# Side-chain replacements in a minibinder against an AbrB/MazE/SpoVT family protein

The target is an AbrB/MazE/SpoVT family DNA-binding domain-containing protein from Thermoprotei.

Target sequence: MKQKVLKEKRIRIRYSSAKPGQILINPSLAKELGIGEKAEIVVAGKKKFVFSVVLEDSVPSNAVYANTDFMKENGVADNSIATLRSA

Starting binder sequence: SNEEIIEMIIAYYQKSYRADKKYQKELVNMLSAEDLDELERRFLAMLKENDLTDDKDGQALLREIRKVRARQ

Backbone model:
């Protein structure tokens, strides 16, 4: 059987009303990447972020939602591209 | 196999902040014309599916694939 599990994926970060320490992830995306309680986000030219995961069916499977004020404070624009993986 | 090489190239795109871009270019250069056509098709489809068509790293890889293909 061929190994098809992707451990990291580029996705869009969208601003949302999620709490600052949280990231909202579609359950199918989390399953694809093996994400449990924590996830790591890396934005080009920025530092790593580690968030508590909240699974939410309403989040598109090609994006993640993060707190608006937290991301602005850290210099990350809405709809930025980042790499997502389990932490 | 050529399937594994295509998968590795796409996986390296996902890890671009950590991946050696020189090695990714070497992998692209290993592929035949037919495999480069398949790589381009799969990579474009992945970019569209994931809303990444305007990603600069993705466009740079597309240009490299097309450049290598043109030399064959």
């Amino acid at each position: 059987m061929k190994q098809k599990v992707l451990k990291e994926k580029r996705i869009r970060i969208r601003y949302s009303s999620a709490k600052p320490g949280q990231i909202l992830i579609n359950p199918s995306l989390a399953k694809e990447l093996g994400i449990g309680e924590k996830a790591e986000i890396v934005v080009a030219g920025k530092k790593k972020f580690v968030f508590s995961v909240v699974l939410e069916d309403s989040v598109p499977s090609n994006a993640v939602y993060a707190n608006t004020d937290f991301m602005k404070e850290n210099g990350v624009a809405d709809n930025s591209i980042a790499t997502l993986r389990s932490a | 196999s050529n399937e594994e090489i295509i998968e590795m190239i796409i996986a390296y795109y996902q890890k671009s902040y950590r991946a050696d871009k020189k090695y990714q270019k070497e992998l692209v250069n290993m592929l035949s014309a037919e495999d480069l056509d398949e790589l381009e098709r799969r990579f474009l489809a992945m970019l569209k599916e994931n809303d990444l068509t305007d990603d600069k790293d993705g466009q740079a890889l597309l240009r490299e694939i097309r450049k290598v293909r043109a030399r064959q």

All structures and outcomes described here are computed, and none rests on a binding measurement.

## 1. Glu3Arg/Glu7Asp/Lys15Glu/Asp55Asn

As a variant of the starting design, which is the first baseline, Glu3Arg/Glu7Asp/Lys15Glu/Asp55Asn is predicted to be a much weaker binder. In the baseline, binder Asp55 forms a salt bridge with target Arg10, and binder Lys15 grazes target Glu8. The variant cannot be placed reliably on the target, but neutralizing that bridge and putting an acid beside Glu8 are both plausible costs.

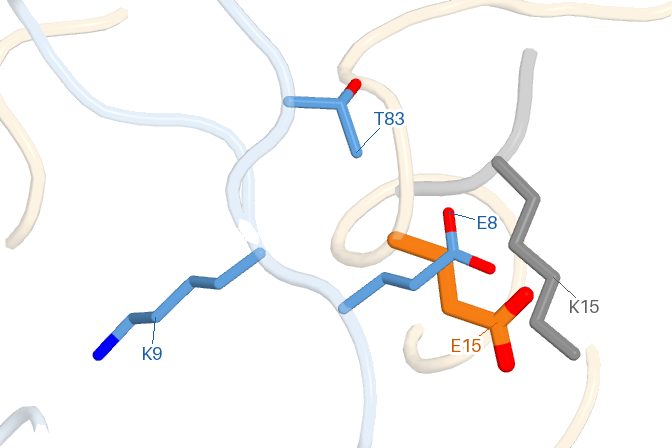
Lys15Glu overlaid on the baseline pose, with the old side chain gray, the new one orange, and target Glu8, Lys9 and Thr83 blue. Throughout, dashed lines are the polar contacts of just the one model drawn; the discussion ignores those that don't recur across predictions.

## 2. Ala11Glu/Lys15His

With Ala11Glu/Lys15His, the binder is predicted to hold the target more loosely. Its Ala11, in helix 1, has no lasting contact to lose, and no dependable complex emerges. Histidine is mostly uncharged, so it may complement target Glu8 less well than lysine.

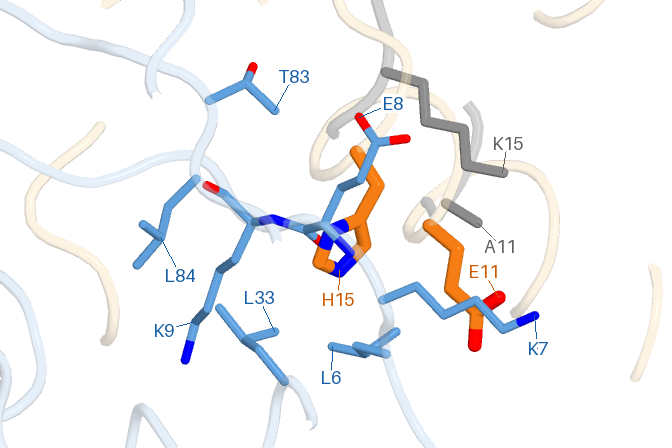
Lys15His and Ala11Glu on the baseline pose, with target Leu6, Lys7, Glu8 and Lys9.

## 3. Glu7Lys/Lys15Asp

Introducing Glu7Lys/Lys15Asp greatly decreases the predicted affinity. Binder Glu7 makes no steady contact in the baseline, and the new arrangement is uncertain. As in variant 1, an acid at binder position 15 may repel target Glu8, although neither variant isolates that effect.

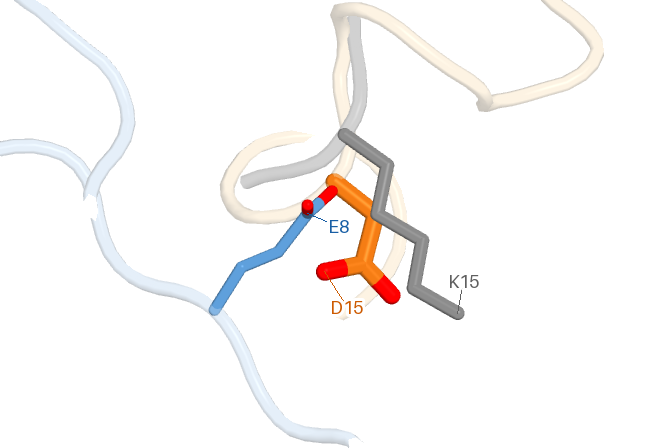
Lys15Asp shown with target Glu8.

## 4. Glu7Arg/Lys15Gln/Tyr17Arg/Glu49Leu

The variant Glu7Arg/Lys15Gln/Tyr17Arg/Glu49Leu is modelled as a much weaker binder than the baseline. Binder Glu49, in helix 3, originally hydrogen-bonds to target Asn62 through its backbone, which leucine could also do. The added arginines may suit this basic target surface poorly, but without a reliable structure the cause remains open.

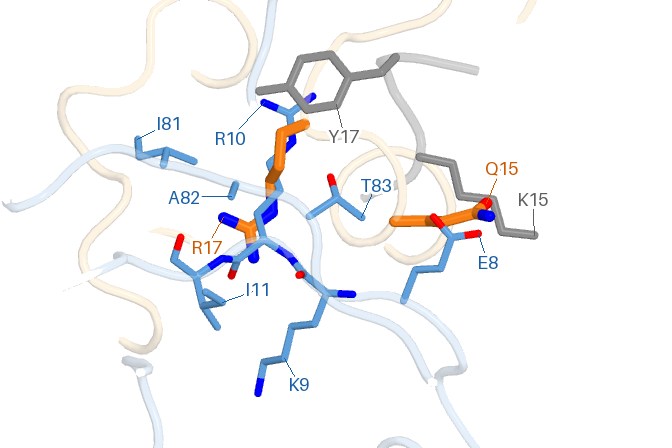
Lys15Gln and Tyr17Arg on the baseline pose, with target Glu8, Lys9, Arg10 and Thr83.

## 5. Ser16Val/Glu49Leu

With Ser16Val/Glu49Leu, binding is expected to be far looser. Binder Ser16, in the loop after helix 1, has no regular partner, and the variant finds no convincing position. Valine branches close to the backbone and might restrict the loop, but Glu49Leu, shared with variant 4, could equally be responsible.

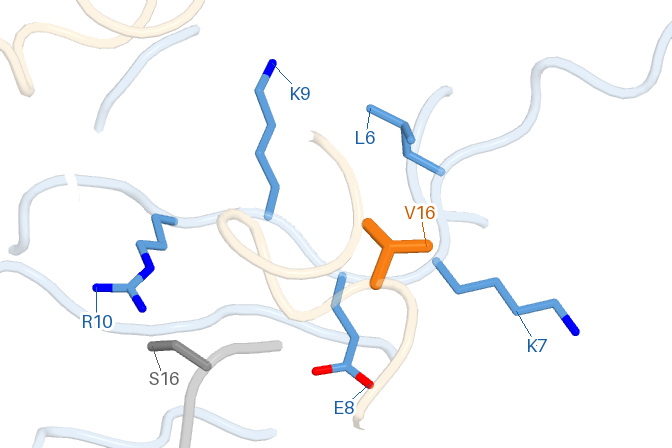
Ser16Val on the baseline pose, with target residues Leu6 through Arg10.

## 6. Glu7Arg/Tyr13His/Asp51Glu/Asp57Gln

Introducing Glu7Arg/Tyr13His/Asp51Glu/Asp57Gln sharply lowers the computed affinity. In the baseline, binder Tyr13 and Asp57 both lie against target Arg10, Asp57 forming a salt bridge, while the backbone of binder Asp51 bonds to target Arg12. The new contacts are unresolved, but a smaller ring and a neutral amide would probably hold Arg10 less well.

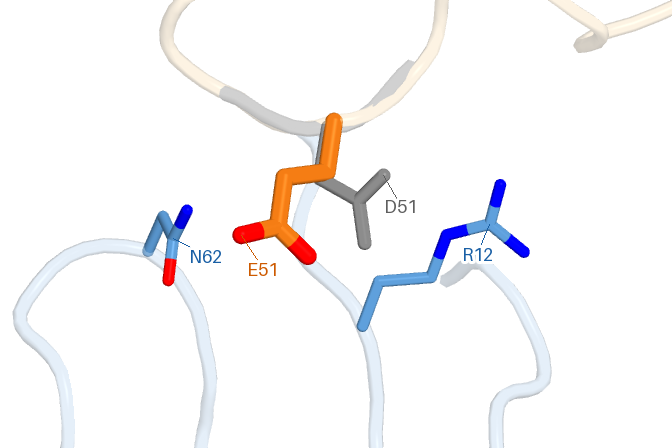
Asp51Glu on the baseline pose, with target Arg12 and Asn62.

## 7. Lys15Tyr/Glu49Tyr

As a variant of the baseline, Lys15Tyr/Glu49Tyr is predicted to be a weaker binder. Where lysine only brushes target Glu8, binder Tyr15 rests against target Lys9 and Glu32 and hydrogen-bonds to the latter. Binder Tyr49 keeps the backbone bond to target Asn62.

The binder shifts, however. Its Gln14 exchanges its bond to target Arg10 for one between the two backbones and loses its bond to target Thr83, while its Asn50 releases target Lys9. The new contacts appear not to repay this disturbance.

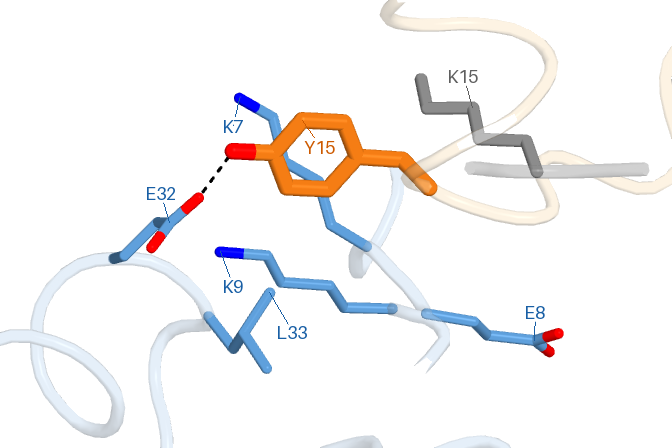
Lys15Tyr with the baseline laid onto the new pose, showing target Glu8, Lys9 and Glu32.

## 8. Ser16Asn/Tyr17Thr/Glu26Gln/Asp57Glu

With Ser16Asn/Tyr17Thr/Glu26Gln/Asp57Glu, the design is computed to bind more loosely. Of the four original residues, only Asp57 in helix 4 consistently engages the target. Glutamate keeps the charge but adds a methylene group, which might misalign the salt bridge to target Arg10; the model is too uncertain to confirm this.

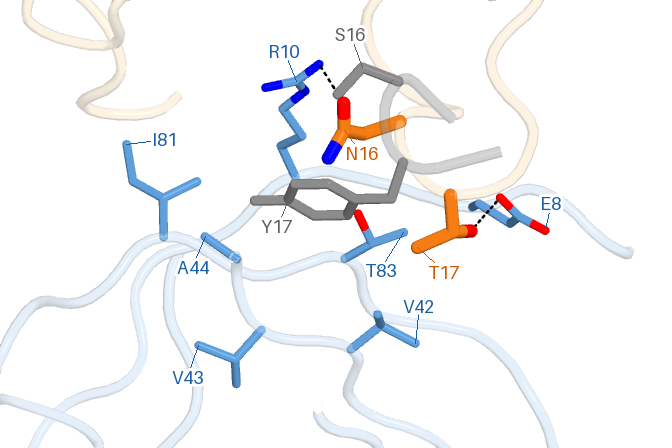
Ser16Asn and Tyr17Thr with target Glu8, Arg10, Val42 and Thr83.

## 9. Arg18Glu/Leu52Phe/Asp54Lys/Asp57Thr

Introducing Arg18Glu/Leu52Phe/Asp54Lys/Asp57Thr greatly reduces the predicted affinity. Binder Asp54 and Asp57 originally pair with target Arg12 and Arg10, respectively. Both acids are removed and one becomes a positive lysine, while phenylalanine may crowd the place of binder Leu52 against target Arg10 and Ile81. No trustworthy complex is available to distinguish these effects.

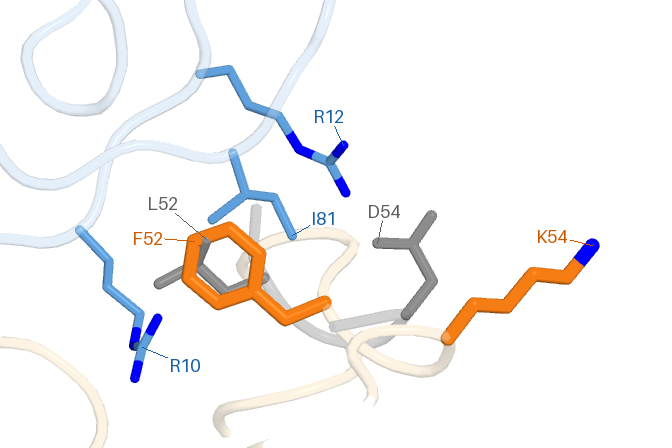
Leu52Phe and Asp54Lys with target Arg10, Arg12 and Ile81.

## 10. Tyr17Glu/Arg18Tyr/Leu52Asp/Asp54Lys

The variant Tyr17Glu/Arg18Tyr/Leu52Asp/Asp54Lys is expected to be a much weaker binder, so the starting design remains the baseline. The variant's placement is undetermined. Reversing the charge opposite target Arg12 is again a likely penalty, and aspartate cannot supply the nonpolar surface that binder Leu52 offers target Ile81.

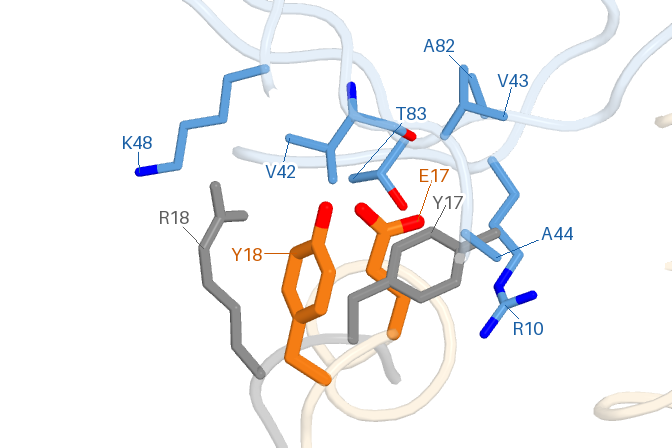
Arg18Tyr and Tyr17Glu on the baseline pose, with target Arg10, Val42, Lys48 and Thr83.

## 11. Ser16Ala/Lys21Arg/Gln24Glu/Phe43Leu

With Ser16Ala/Lys21Arg/Gln24Glu/Phe43Leu, the design is predicted to bind far more tightly and becomes the baseline. Unlike serine, binder Ala16 settles against target Val42 and Thr83, and its backbone hydrogen-bonds to target Glu8. Neighbouring binder Tyr17 gains a hydrogen bond to target Glu40 and contact with target Arg85.

Losing the hydroxyl plausibly lets the loop sit on a partly nonpolar patch. The gain comes despite a lost bond from binder Asn50 to target Lys9 and two like-charge approaches: binder Arg21 to target Arg10, and binder Asp20 to target Glu8. Binder positions 24 and 43 make no steady contact but could act through the fold, so alanine cannot take sole credit.

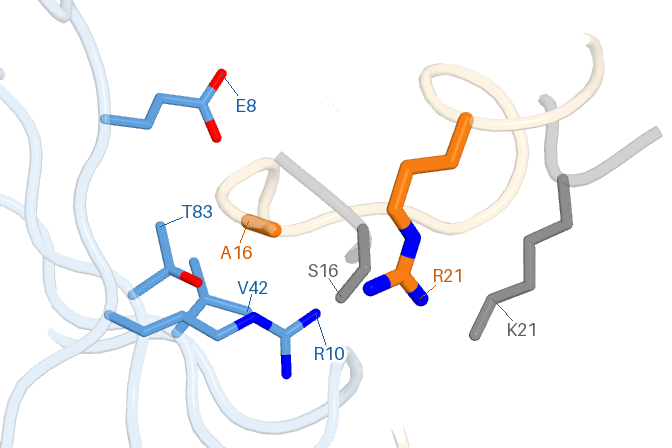
Ser16Ala and Lys21Arg with the earlier binder laid onto the new pose, showing target Glu8, Arg10, Val42 and Thr83.

## 12. Ala11Glu/Tyr23Glu

Introducing Ala11Glu/Tyr23Glu into the new baseline decreases its computed affinity. Binder Glu11 gains contact with target Val5, but binder Tyr17 loses its bond to target Glu40. Position 23, in binder helix 2, has no steady target partner before or after, so any contribution from it is probably indirect.

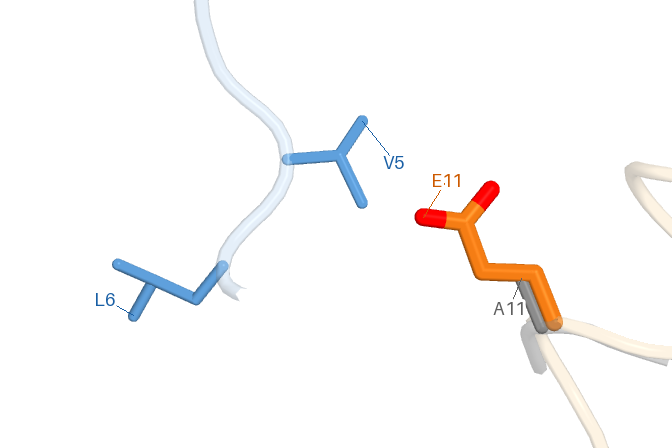
Ala11Glu with target Val5 and Leu6.

## 13. Ala16Arg/Tyr17Phe

Relative to the baseline, Ala16Arg/Tyr17Phe is modelled as a much weaker binder. Binder Arg16 forms a salt bridge with target Glu40, but approaches the positive target Arg85 and no longer rests on target Thr83. Binder Phe17 keeps none of the tyrosine's contacts. The bond from binder Gln14 to target Thr83 and the bridge from binder Lys15 to target Glu8 also disappear, suggesting that one new ion pair cannot offset a poorly seated loop.

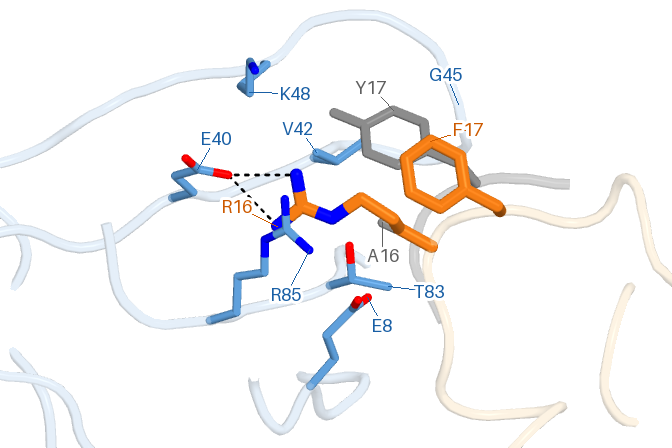
Ala16Arg and Tyr17Phe with target Glu8, Glu40, Val42, Thr83 and Arg85.

## 14. Tyr13Ala/Glu49Gln

With Tyr13Ala/Glu49Gln, predicted binding is far looser. In this baseline, binder Glu49 only skims target Asn62, whereas binder Tyr13 lies against target Arg10 and bonds to it through the backbone. Removal of the ring is thus the likelier cause, although the variant yields no reliable geometry.

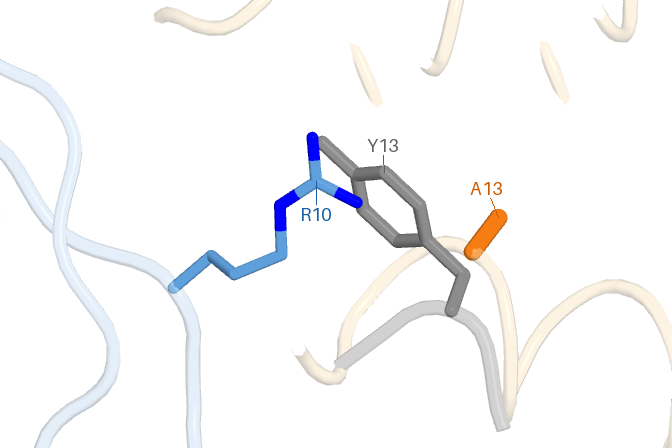
Tyr13Ala shown with target Arg10.

## 15. Ala16Pro/Tyr17His

Introducing Ala16Pro/Tyr17His increases the predicted affinity, and both replacements are carried forward. Binder Pro16 stays against target Val42 and Thr83 but, having no amide hydrogen, gives up the backbone bond to target Glu8. Binder His17 loses the tyrosine's contacts and just reaches target Gly45.

Elsewhere, binder Gln14 gains contact with target Glu8, binder Lys15 adds a backbone bond to target Arg10, and binder Asn50 recovers its bond to target Lys9. Both like-charge approaches from variant 11 vanish. Proline may stiffen the loop in a favorable shape, though its effect is not separated from that of histidine.

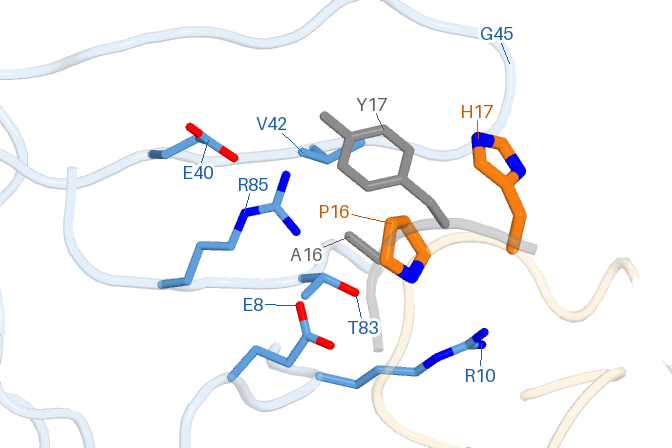
Ala16Pro and Tyr17His with target Glu8, Glu40, Val42, Gly45 and Thr83.

## 16. Pro16Asn/Asp55Pro

As a variant of the updated baseline, Pro16Asn/Asp55Pro is computed to be a much weaker binder. It puts a polar amide where binder Pro16 meets target Val42, and removes the charge with which binder Asp55 pairs with target Arg10. Either could explain why no well-defined complex results.

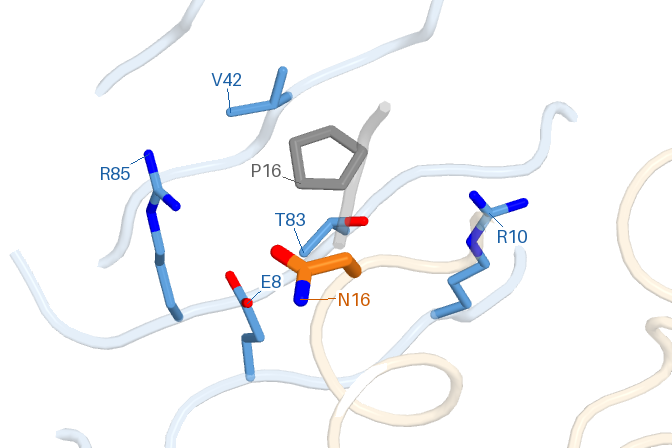
Pro16Asn on the baseline pose, with target Glu8, Val42 and Thr83.

## 17. Lys15Tyr/Pro16Glu/Asp54Glu/Asp57Glu

With Lys15Tyr/Pro16Glu/Asp54Glu/Asp57Glu, the target is expected to be bound far more loosely. The binder loses the lysine that pairs with target Glu8 and the proline that covers target Val42, while two acids facing the target arginines lengthen. Retaining those negative charges apparently does not suffice, although the new contacts cannot be assigned.

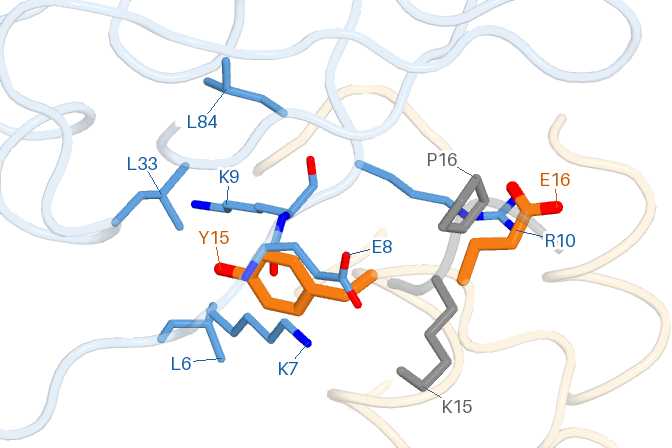
Lys15Tyr and Pro16Glu on the baseline pose, with target Lys7, Glu8, Lys9 and Arg10.

## 18. Gln14Asp/Asn50Gln

Introducing Gln14Asp/Asn50Gln greatly decreases the modelled affinity. Binder Asp14 retains the hydrogen bonds to target Arg10 and Thr83 but loses contact with target Glu8. Binder Gln50 touches target Lys9 without bonding to it and leaves target Asn62, and binder Arg21 again nears target Arg10. These modest changes only partly explain so large a decline.

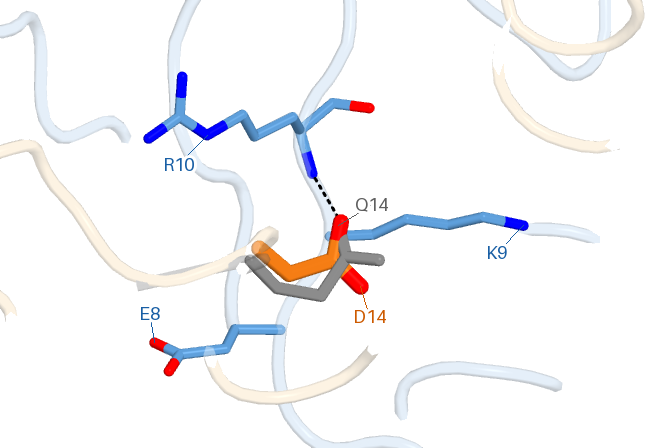
Gln14Asp with target Glu8, Lys9 and Arg10.

## What the predictions favor

The best design overall is variant 15, predicted to bind far more tightly than the start. It carries Ser16Pro/Tyr17His/Lys21Arg/Gln24Glu/Phe43Leu.

Final binder sequence: SNEEIIEMIIAYYQKPHRADRKYEKELVNMLSAEDLDELERRLLAMLKENDLTDDKDGQALLREIRKVRARQ

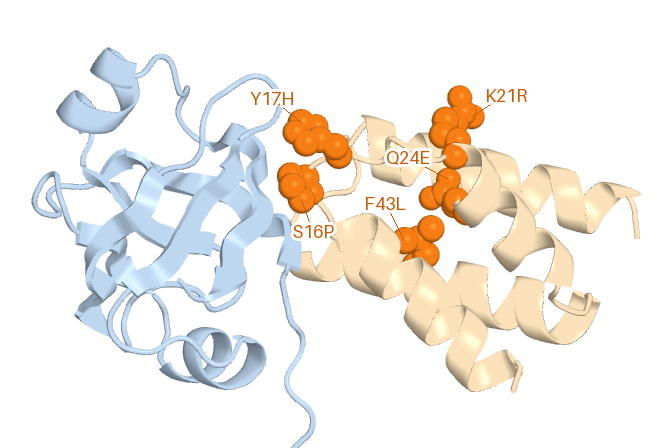
The final complex, with the target pale blue, the binder pale orange, and side chains that differ from the start as orange spheres.

Because every variant combines replacements, preferences at single positions are inferences. The predictions favor a binder that surrounds target Arg10 with an aromatic Tyr13, an aliphatic Leu52 and the short acids Asp55 and Asp57, while its Asp54 pairs with target Arg12. They also favor keeping binder Gln14 and Asn50 for hydrogen bonds around target Lys9 and Arg10, and a positive Lys15 opposite target Glu8. Binder position 16 does best with a compact, nonpolar alanine or proline against target Val42 and Thr83.

The changes to avoid are valine, asparagine or a charged residue at binder position 16, loss of the Tyr13 ring or the Lys15 charge, and neutralizing, reversing or lengthening the acids that face the target arginines. New contacts that come at the expense of the hydrogen bonds of binder Gln14 are likewise disfavored.